The starting design is a 65-residue minibinder, modelled with one strand running along a loop of its target and a helix resting beside it. The target is a DUF2829 domain-containing protein from Bacillales. Nothing here was measured: structures and outcomes alike are computed predictions.

Target: METVEYELCEKCEQAMVDAGVVGLTTEEMKEQQAEFDFGMAISFLKEGEKVARKGWNGKGMWIYLVRGTNIPKSNLRNEAALQIADSPLETVQINSHIDMKAADGSIVIGWLASQTDMLAEDWVLV

Starting binder: QSDSDYEYYLSLILKKDGKTTPKLFRLEKPVTDEQLRRILDALIEHQGLDEITARQFRRPRRRRR

Predicted structure:
């Protein structure tokens, strides 16, 4: 019997179960709206999950990580292309950043965490 | 005050080779320091982890949705 997708080994999982410690899948976390702190939220963002403050729930509002990439300069449009038009480099680095899907359906590029957001413990998976 | 008024959780952030993996666990009751140490030691040894950040915490139990 082989388990290819396990993050934890079988012995480690059994030791946790024996201690009464029950893992939540991401699906269970979404269904139960399990709350966690910002450090966990950042880790989930890095895994490709969407996260939100619990009070944002039901408003269609969440944040997500956009992974950085290195693209040909010719792929840039609009104002960004103008800024690097004279660069001798053939590619440009687009850095990783966190965006927000806002309640009105717009995208906020470069979401800024307030201190309240960073200290919050009501982060959930969406 | 009463444990029945709270739900207990254990959050782990597992680190290996520069990658972090978040895990959240529900607890039937709080784990002791000895139990937690055993869990963390086992994970580090058998999974080959570089580091674990662990936090036990509680939330008031929800009465209805």
């Amino acid at each position: 019997m082989e388990t290819v997708e396990y993050e934890l080994c079988e012995k480690c999982e059994q030791a946790m179960v024996d201690a009464g410690v029950v893992g939540l899948t991401t699906e269970e976390m979404k269904e139960q709206q399990a709350e966690f702190d910002f450090g966990m939220a950042i880790s989930f963002l890095k895994e490709g999950e969407k996260v939100a403050r619990k009070g944002w729930n039901g408003k269609g509002m969440w944040i997500y990580l956009v992974r950085g990439t290195n693209i040909p300069k010719s792929n840039l449009r609009n104002e960004a292309a103008l800024q690097i038009a004279d660069s001798p480099l053939e590619t440009v680095q687009i850095n990783s950043h966190i965006d927000m899907k806002a309640a009105d359906g717009s995208i906020v590029i470069g979401w800024l965490a307030s201190q309240t957001d960073m200290l919050a413990e009501d982060w959930v998976l969406v | 005050q009463s444990d029945s008024d709270y739900e207990y959780y254990l959050s782990l952030i597992l680190k290996k080779d520069g990658k972090t993996t978040p895990k959240l666990f529900r607890l039937e009751k709080p784990v002791t320091d000895e139990q937690l140490r055993r869990i963390l030691d086992a994970l580090i040894e058998h999974q080959g982890l570089d580091e674990i950040t662990a936090r036990q915490f509680r939330r008031p139990r929800r009465r209805r949705r």

The binder's second strand is the centre of the interface. Its Leu24 and Arg26 form backbone hydrogen bonds with target Leu24 and Val22, its Phe25 lies among target Leu8, Met16 and Val21, and its Pro22 sits against the target helix bearing Met40 and Phe44. The binder's helix covers target Cys9, Cys12 and Met16, while Arg55 and Arg59 on its third strand form salt bridges with acidic target residues.

The first mutant is R26E/Q35L/I39R, and its predicted classification is strongly affinity-reducing. Originally, binder Arg26 hydrogen-bonds to target Gln32, while on the binder's helix Gln35 grazes target Ala19 and Ile39 rests on target Met16. The mutant cannot be placed on the target with confidence. Putting a charge against the greasy methionine is a plausible cause, but the replacements cannot be judged separately. The starting sequence remains the working design.

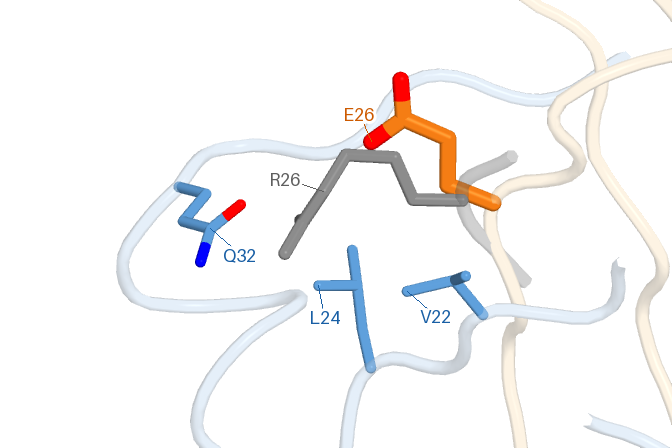
R26E near target Val22, Leu24 and Gln32, with the old side chain in gray, the new one in orange and target residues in blue. Throughout, dashed lines are the polar contacts of just the one model drawn; the description keeps to bonds found in a majority of the models.

According to the structural model, P22A/R26Q/R65Q greatly decreases binding to the target. Binder Pro22 normally fits against target Met40, Ser43, Phe44 and Glu47, whereas Arg65 in the binder's tail has no lasting contact. Again, no reliable pose emerges. Alanine may be too small to replace the proline ring, though the loss of either arginine could contribute too.

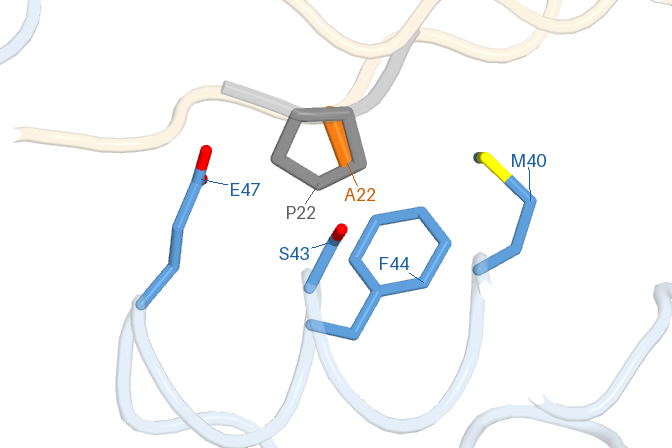
P22A with target Met40, Ser43, Phe44 and Glu47.

The computed expectation for V31R/R55I/R62H is that it weakens binding a great deal. In a binder loop, Arg31 gains a hydrogen bond to the backbone of target Ala19, which valine only brushed. However, Ile55 cannot keep arginine's salt bridges to target Asp37 and Glu121, and His62 loses a hydrogen bond to the backbone of target Gln32. Leaving the acidic patch without its partner seems the likeliest cost.

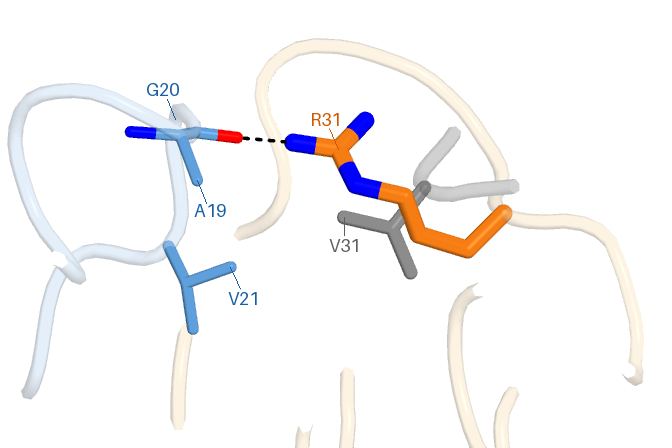
V31R beside target Ala19, Gly20 and Val21.

If we introduce R26L alone, what we see is essentially steady predicted binding. Leucine gives up the hydrogen bond to target Gln32 but keeps the backbone pairing with target Val22. This suggests that the backbone matters more than the side chain here, and that simply losing Arg26 does not account for the first two results. The working design keeps its arginine.

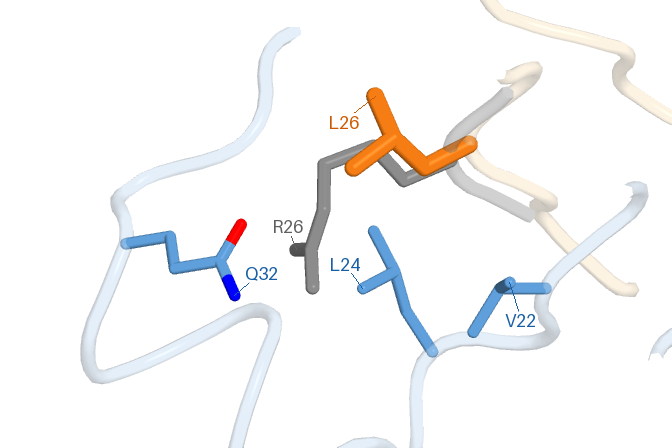
R26L with target Val22, Leu24 and Gln32.

Consider L27S/V31P/R62P. Relative to the working design, the predicted affinity is raised. At the end of the binder's second strand, Ser27 touches target Val21 as leucine did, and in the following loop Pro31 still only skims target Ala19 and Val21. Pro62 drops the tail's hydrogen bond to target Gln32, but also removes a positive charge from near target Lys54.

The binder's helix gains contacts: Gln35 now hydrogen-bonds to the backbone of target Asp18 and rests on Ala19, and Ile39 reaches target Ala15. In exchange, binder Ile13 eases off target Met40, and binder Glu28 loses its backbone bond to target Gly20. Stiffer loops, less repulsion or a better seated helix could each explain the gain. All three replacements enter the working design.

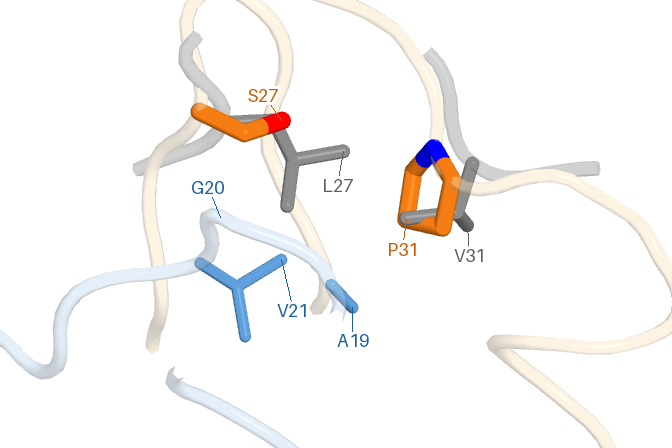
L27S and V31P near target Ala19, Gly20 and Val21.

The L12N/L14F/F57A mutant is set against this new working design, and its modelled binding is far inferior. On the binder's first strand, position 12 only grazes target Met40 before and after, and position 14 has no steady contact either way. On the third strand, Ala57 loses a faint touch on target Glu35. Binder Ile13 even regains target Met40, so the contacts do not explain the drop. The original residues may support the binder's own fold.

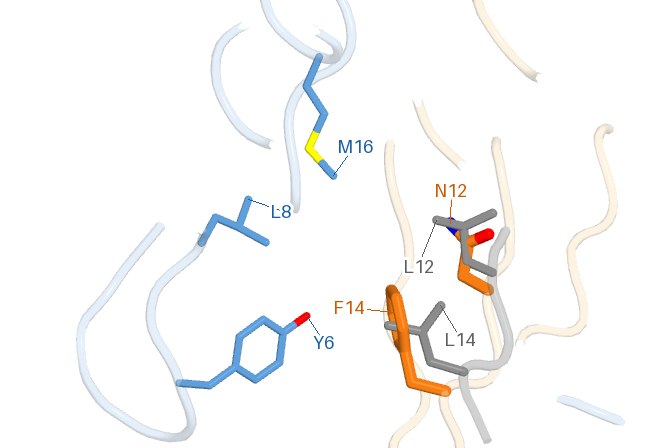
L14F and L12N with target Tyr6, Leu8 and Met16.

For D3E/T20I/R26K, the predicted classification is roughly affinity-neutral. Binder position 3 still has no steady contact, and Ile20, like threonine, only brushes target Ser43 and Glu47. Lys26 preserves the bonds to target Val22 and Gln32 and adds contact with target Leu24. One long, positive side chain appears to stand in for another, and none of these replacements is kept.

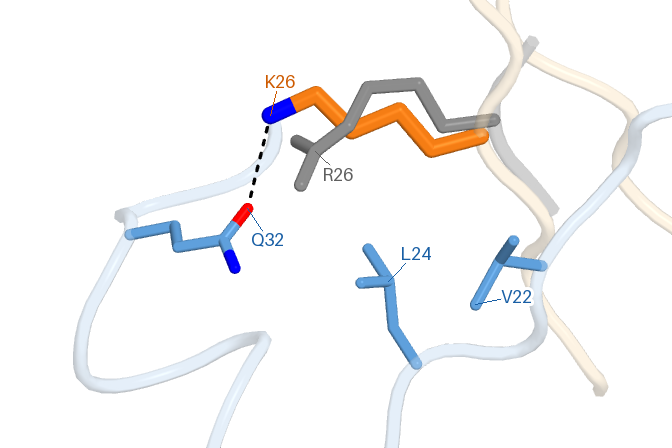
R26K alongside target Val22, Leu24 and Gln32.

According to the model, T20E leaves binding largely unaffected. Glutamate turns a glancing contact on the binder's second strand into a hydrogen bond with target Ser43. A bond at the rim of an interface competes with water, which may be why this one earns nothing. Thr20 stays.

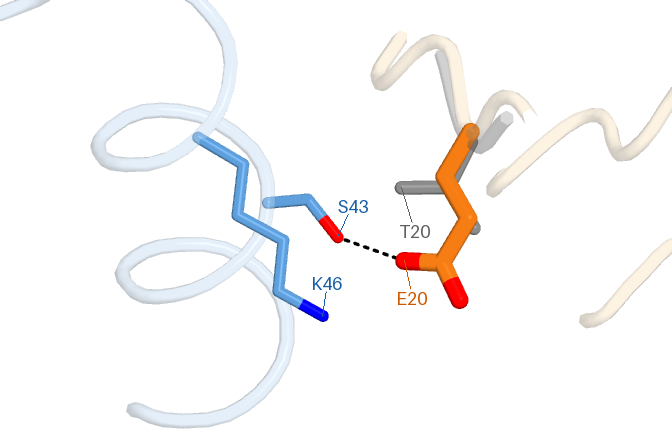
T20E near target Ser43 and Lys46.

The expectation for E28I is that it leaves binding about unchanged. The binder's loop glutamate has no stable partner in the working design, and isoleucine merely skims target Gly20. A salt bridge appears elsewhere, between binder Arg38 and target Asp18, without a clear benefit. This side chain seems peripheral, and the replacement is not carried forward.

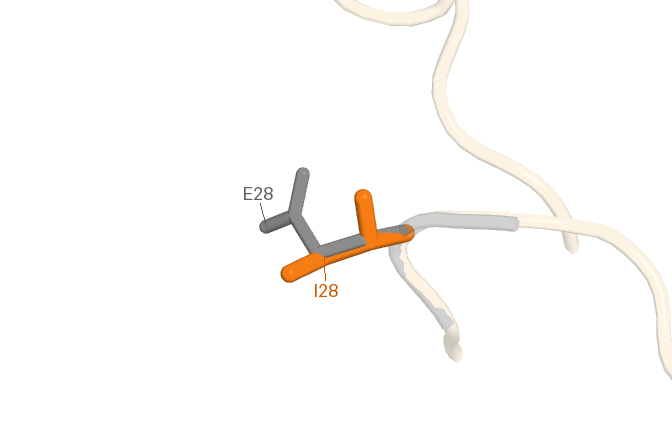
E28I, with no target residue close enough to be drawn.

If we introduce L12T, the prediction is looser binding. Both side chains make only slight contact with target Met40, but the neighbouring binder strand adjusts. Its Lys23 picks up target Gly23 and the backbone of target Leu24, while its Leu24 trades packing against target Leu24 for Phe36. Binder Leu12 may therefore act indirectly, holding the strands in a shape that a smaller, more polar residue does not maintain.

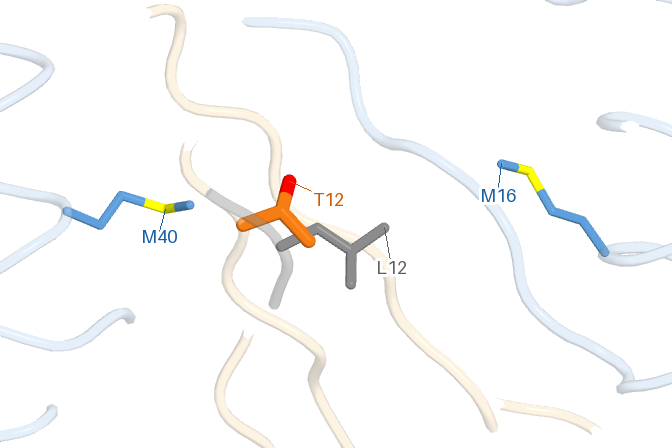
L12T with target Met16 and Met40.

Consider L24A, in the middle of the binder's second strand. Its computed affinity is lower than that of the working design. The backbone bond to target Leu24 survives, but where leucine packs against target Leu24, Met29 and Met40, alanine reaches only Met29. Added contacts from binder Ile13 to target Met40 and from binder Arg59 to target Glu121 do not compensate. Alanine probably leaves this hydrophobic site underfilled.

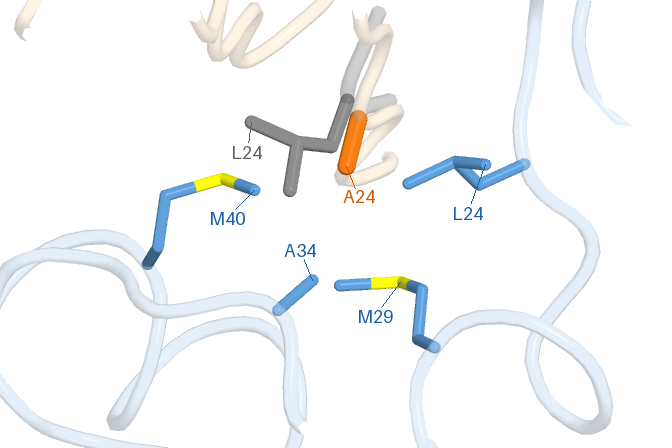
L24A among target Leu24, Met29, Ala34 and Met40.

When L12F/I13P/T21I is set against the working design, its predicted binding is far inferior. Binder Phe12 finds target Tyr6 and Leu8, and Ile21 also meets Tyr6, but Pro13 loses isoleucine's light contacts and the whole pose shifts. Despite further new contacts, the salt bridges from binder Arg55 to target Asp37 and from binder Arg59 to target Glu35 break. Proline lacks the backbone NH used in strand pairing, so Pro13 may distort the sheet, although its effect is not isolated.

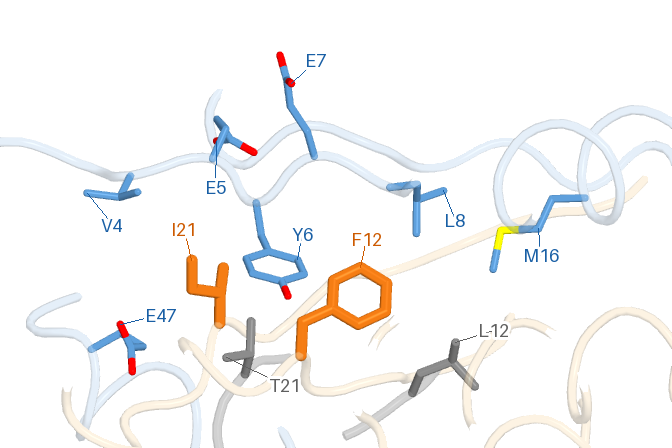
T21I and L12F near target residues including Tyr6, Leu8 and Met16.

Mutant Q47E is classed by the prediction as about affinity-neutral. Just beyond the binder's helix, Gln47 hydrogen-bonds to the backbone of target Glu7 and Cys9 and lies against Leu8. Glutamate has a similar shape but no side-chain donor, and it keeps the Leu8 and Cys9 contacts while losing the bond to Glu7. That bond appears dispensable, though the working design retains glutamine.

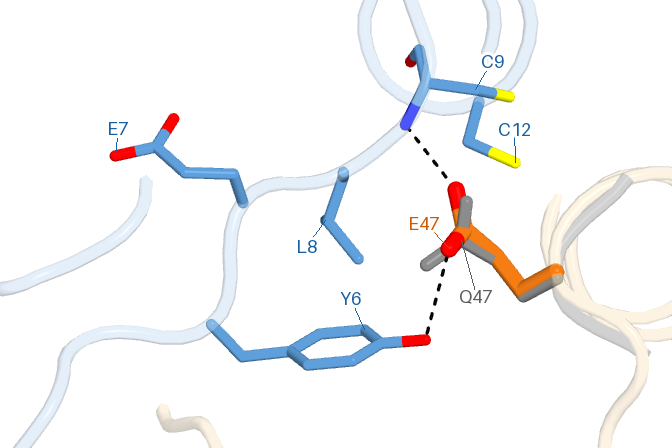
Q47E with target Glu7, Leu8, Cys9 and their neighbours.

According to the structural model, L24W decreases binding. Tryptophan keeps leucine's backbone bond and its contacts with target Leu24, Met29 and Met40, and it adds target Ala34 and a hydrogen bond to the backbone of target Glu35. The contacts alone do not explain the loss. Since alanine also fares worse, the site may prefer a medium-sized side chain, with the large ring fitting only at some cost.

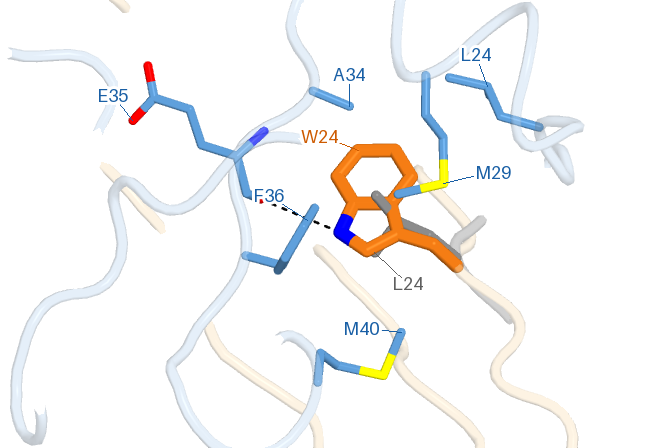
L24W among target Leu24, Met29, Ala34, Glu35, Phe36 and Met40.

The computed expectation is that K23L strengthens binding. On the binder's second strand, lysine only grazes target Met40, whereas leucine packs against target Tyr6. Binder Thr21 now meets that tyrosine too, and binder Ile13 settles back onto target Met40. A nonpolar side chain plausibly gives the aromatic ring a better surface to lie on. K23L joins the working design.

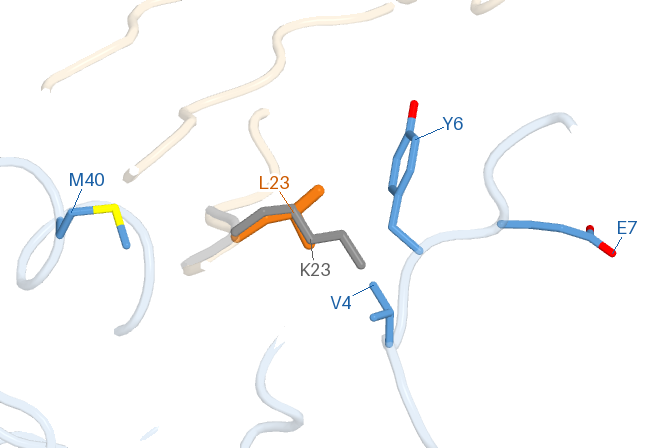
K23L near target Val4, Tyr6, Glu7 and Met40.

If we introduce P22R/R38S/I39V, we see much looser modelled binding. Binder Arg22 hydrogen-bonds to target Ser43 and forms a salt bridge with target Glu47, but it gives up proline's contact with target Met40, which binder Ile13 also loses. On the binder's helix, Ser38 still only brushes target Ala15, and Val39 keeps target Ala15 and Met16. Polar gains may be a poor trade for covering Met40, although the helix replacements could share the blame.

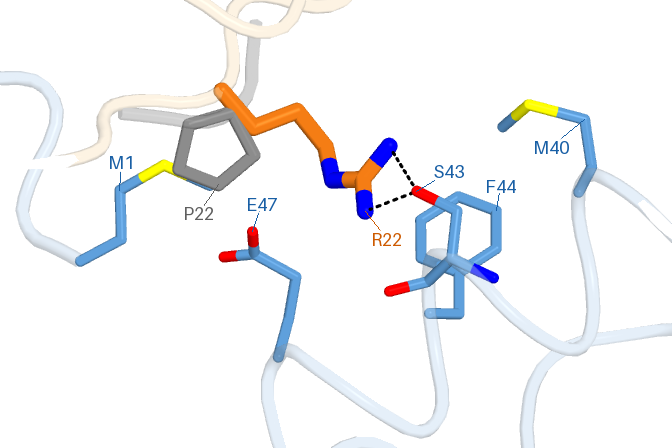
P22R, with the old binder laid onto the new pose, near target Met40, Ser43, Phe44 and Glu47.

The best design overall is K23L/L27S/V31P/R62P. It is predicted to bind far better than the starting design, and its interface is modelled with confidence.

Final binder: QSDSDYEYYLSLILKKDGKTTPLLFRSEKPPTDEQLRRILDALIEHQGLDEITARQFRRPRPRRR

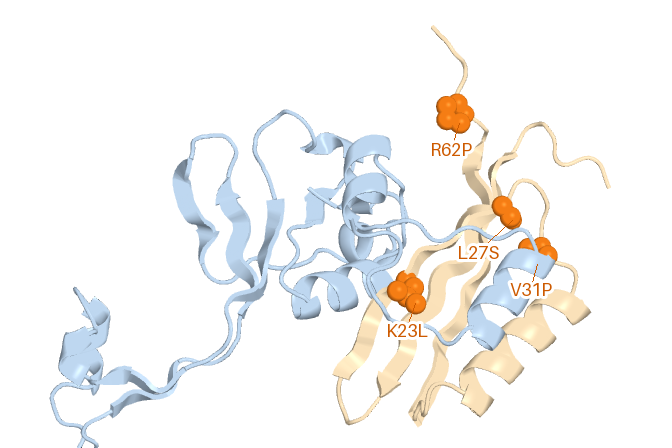
The whole final complex, with the target in pale blue, the binder in pale orange and side chains that differ from the start as orange spheres.

Against this target, the predictions favor a binder strand that pairs its backbone with target Val22 and Leu24 and carries well-sized nonpolar side chains. That means binder Pro22 against target Met40 and Phe44, Leu23 against target Tyr6, Leu24 against target Met29 and Met40, and Phe25 against target Met16 and Val21. Beside the strand, the favored design covers target Cys12, Ala15 and Met16 with its hydrophobic Ile39 and Leu43, and meets target Glu35, Asp37 and Glu121 with its positive Arg55 and Arg59. Binder Ser27, Pro31 and Pro62 are favored as a group, while binder positions 20, 26, 28 and 47 tolerate some variation.

The predictions argue against making binder Leu24 much smaller or larger, and against replacing binder Leu12 even though it hardly meets the target. Less directly, the combined mutants warn against losing the binder's Pro22 or Arg55, placing a charge at its position 39, or putting proline in its first strand. An extra hydrogen bond or salt bridge is no assurance of better predicted binding, especially when it displaces nonpolar packing.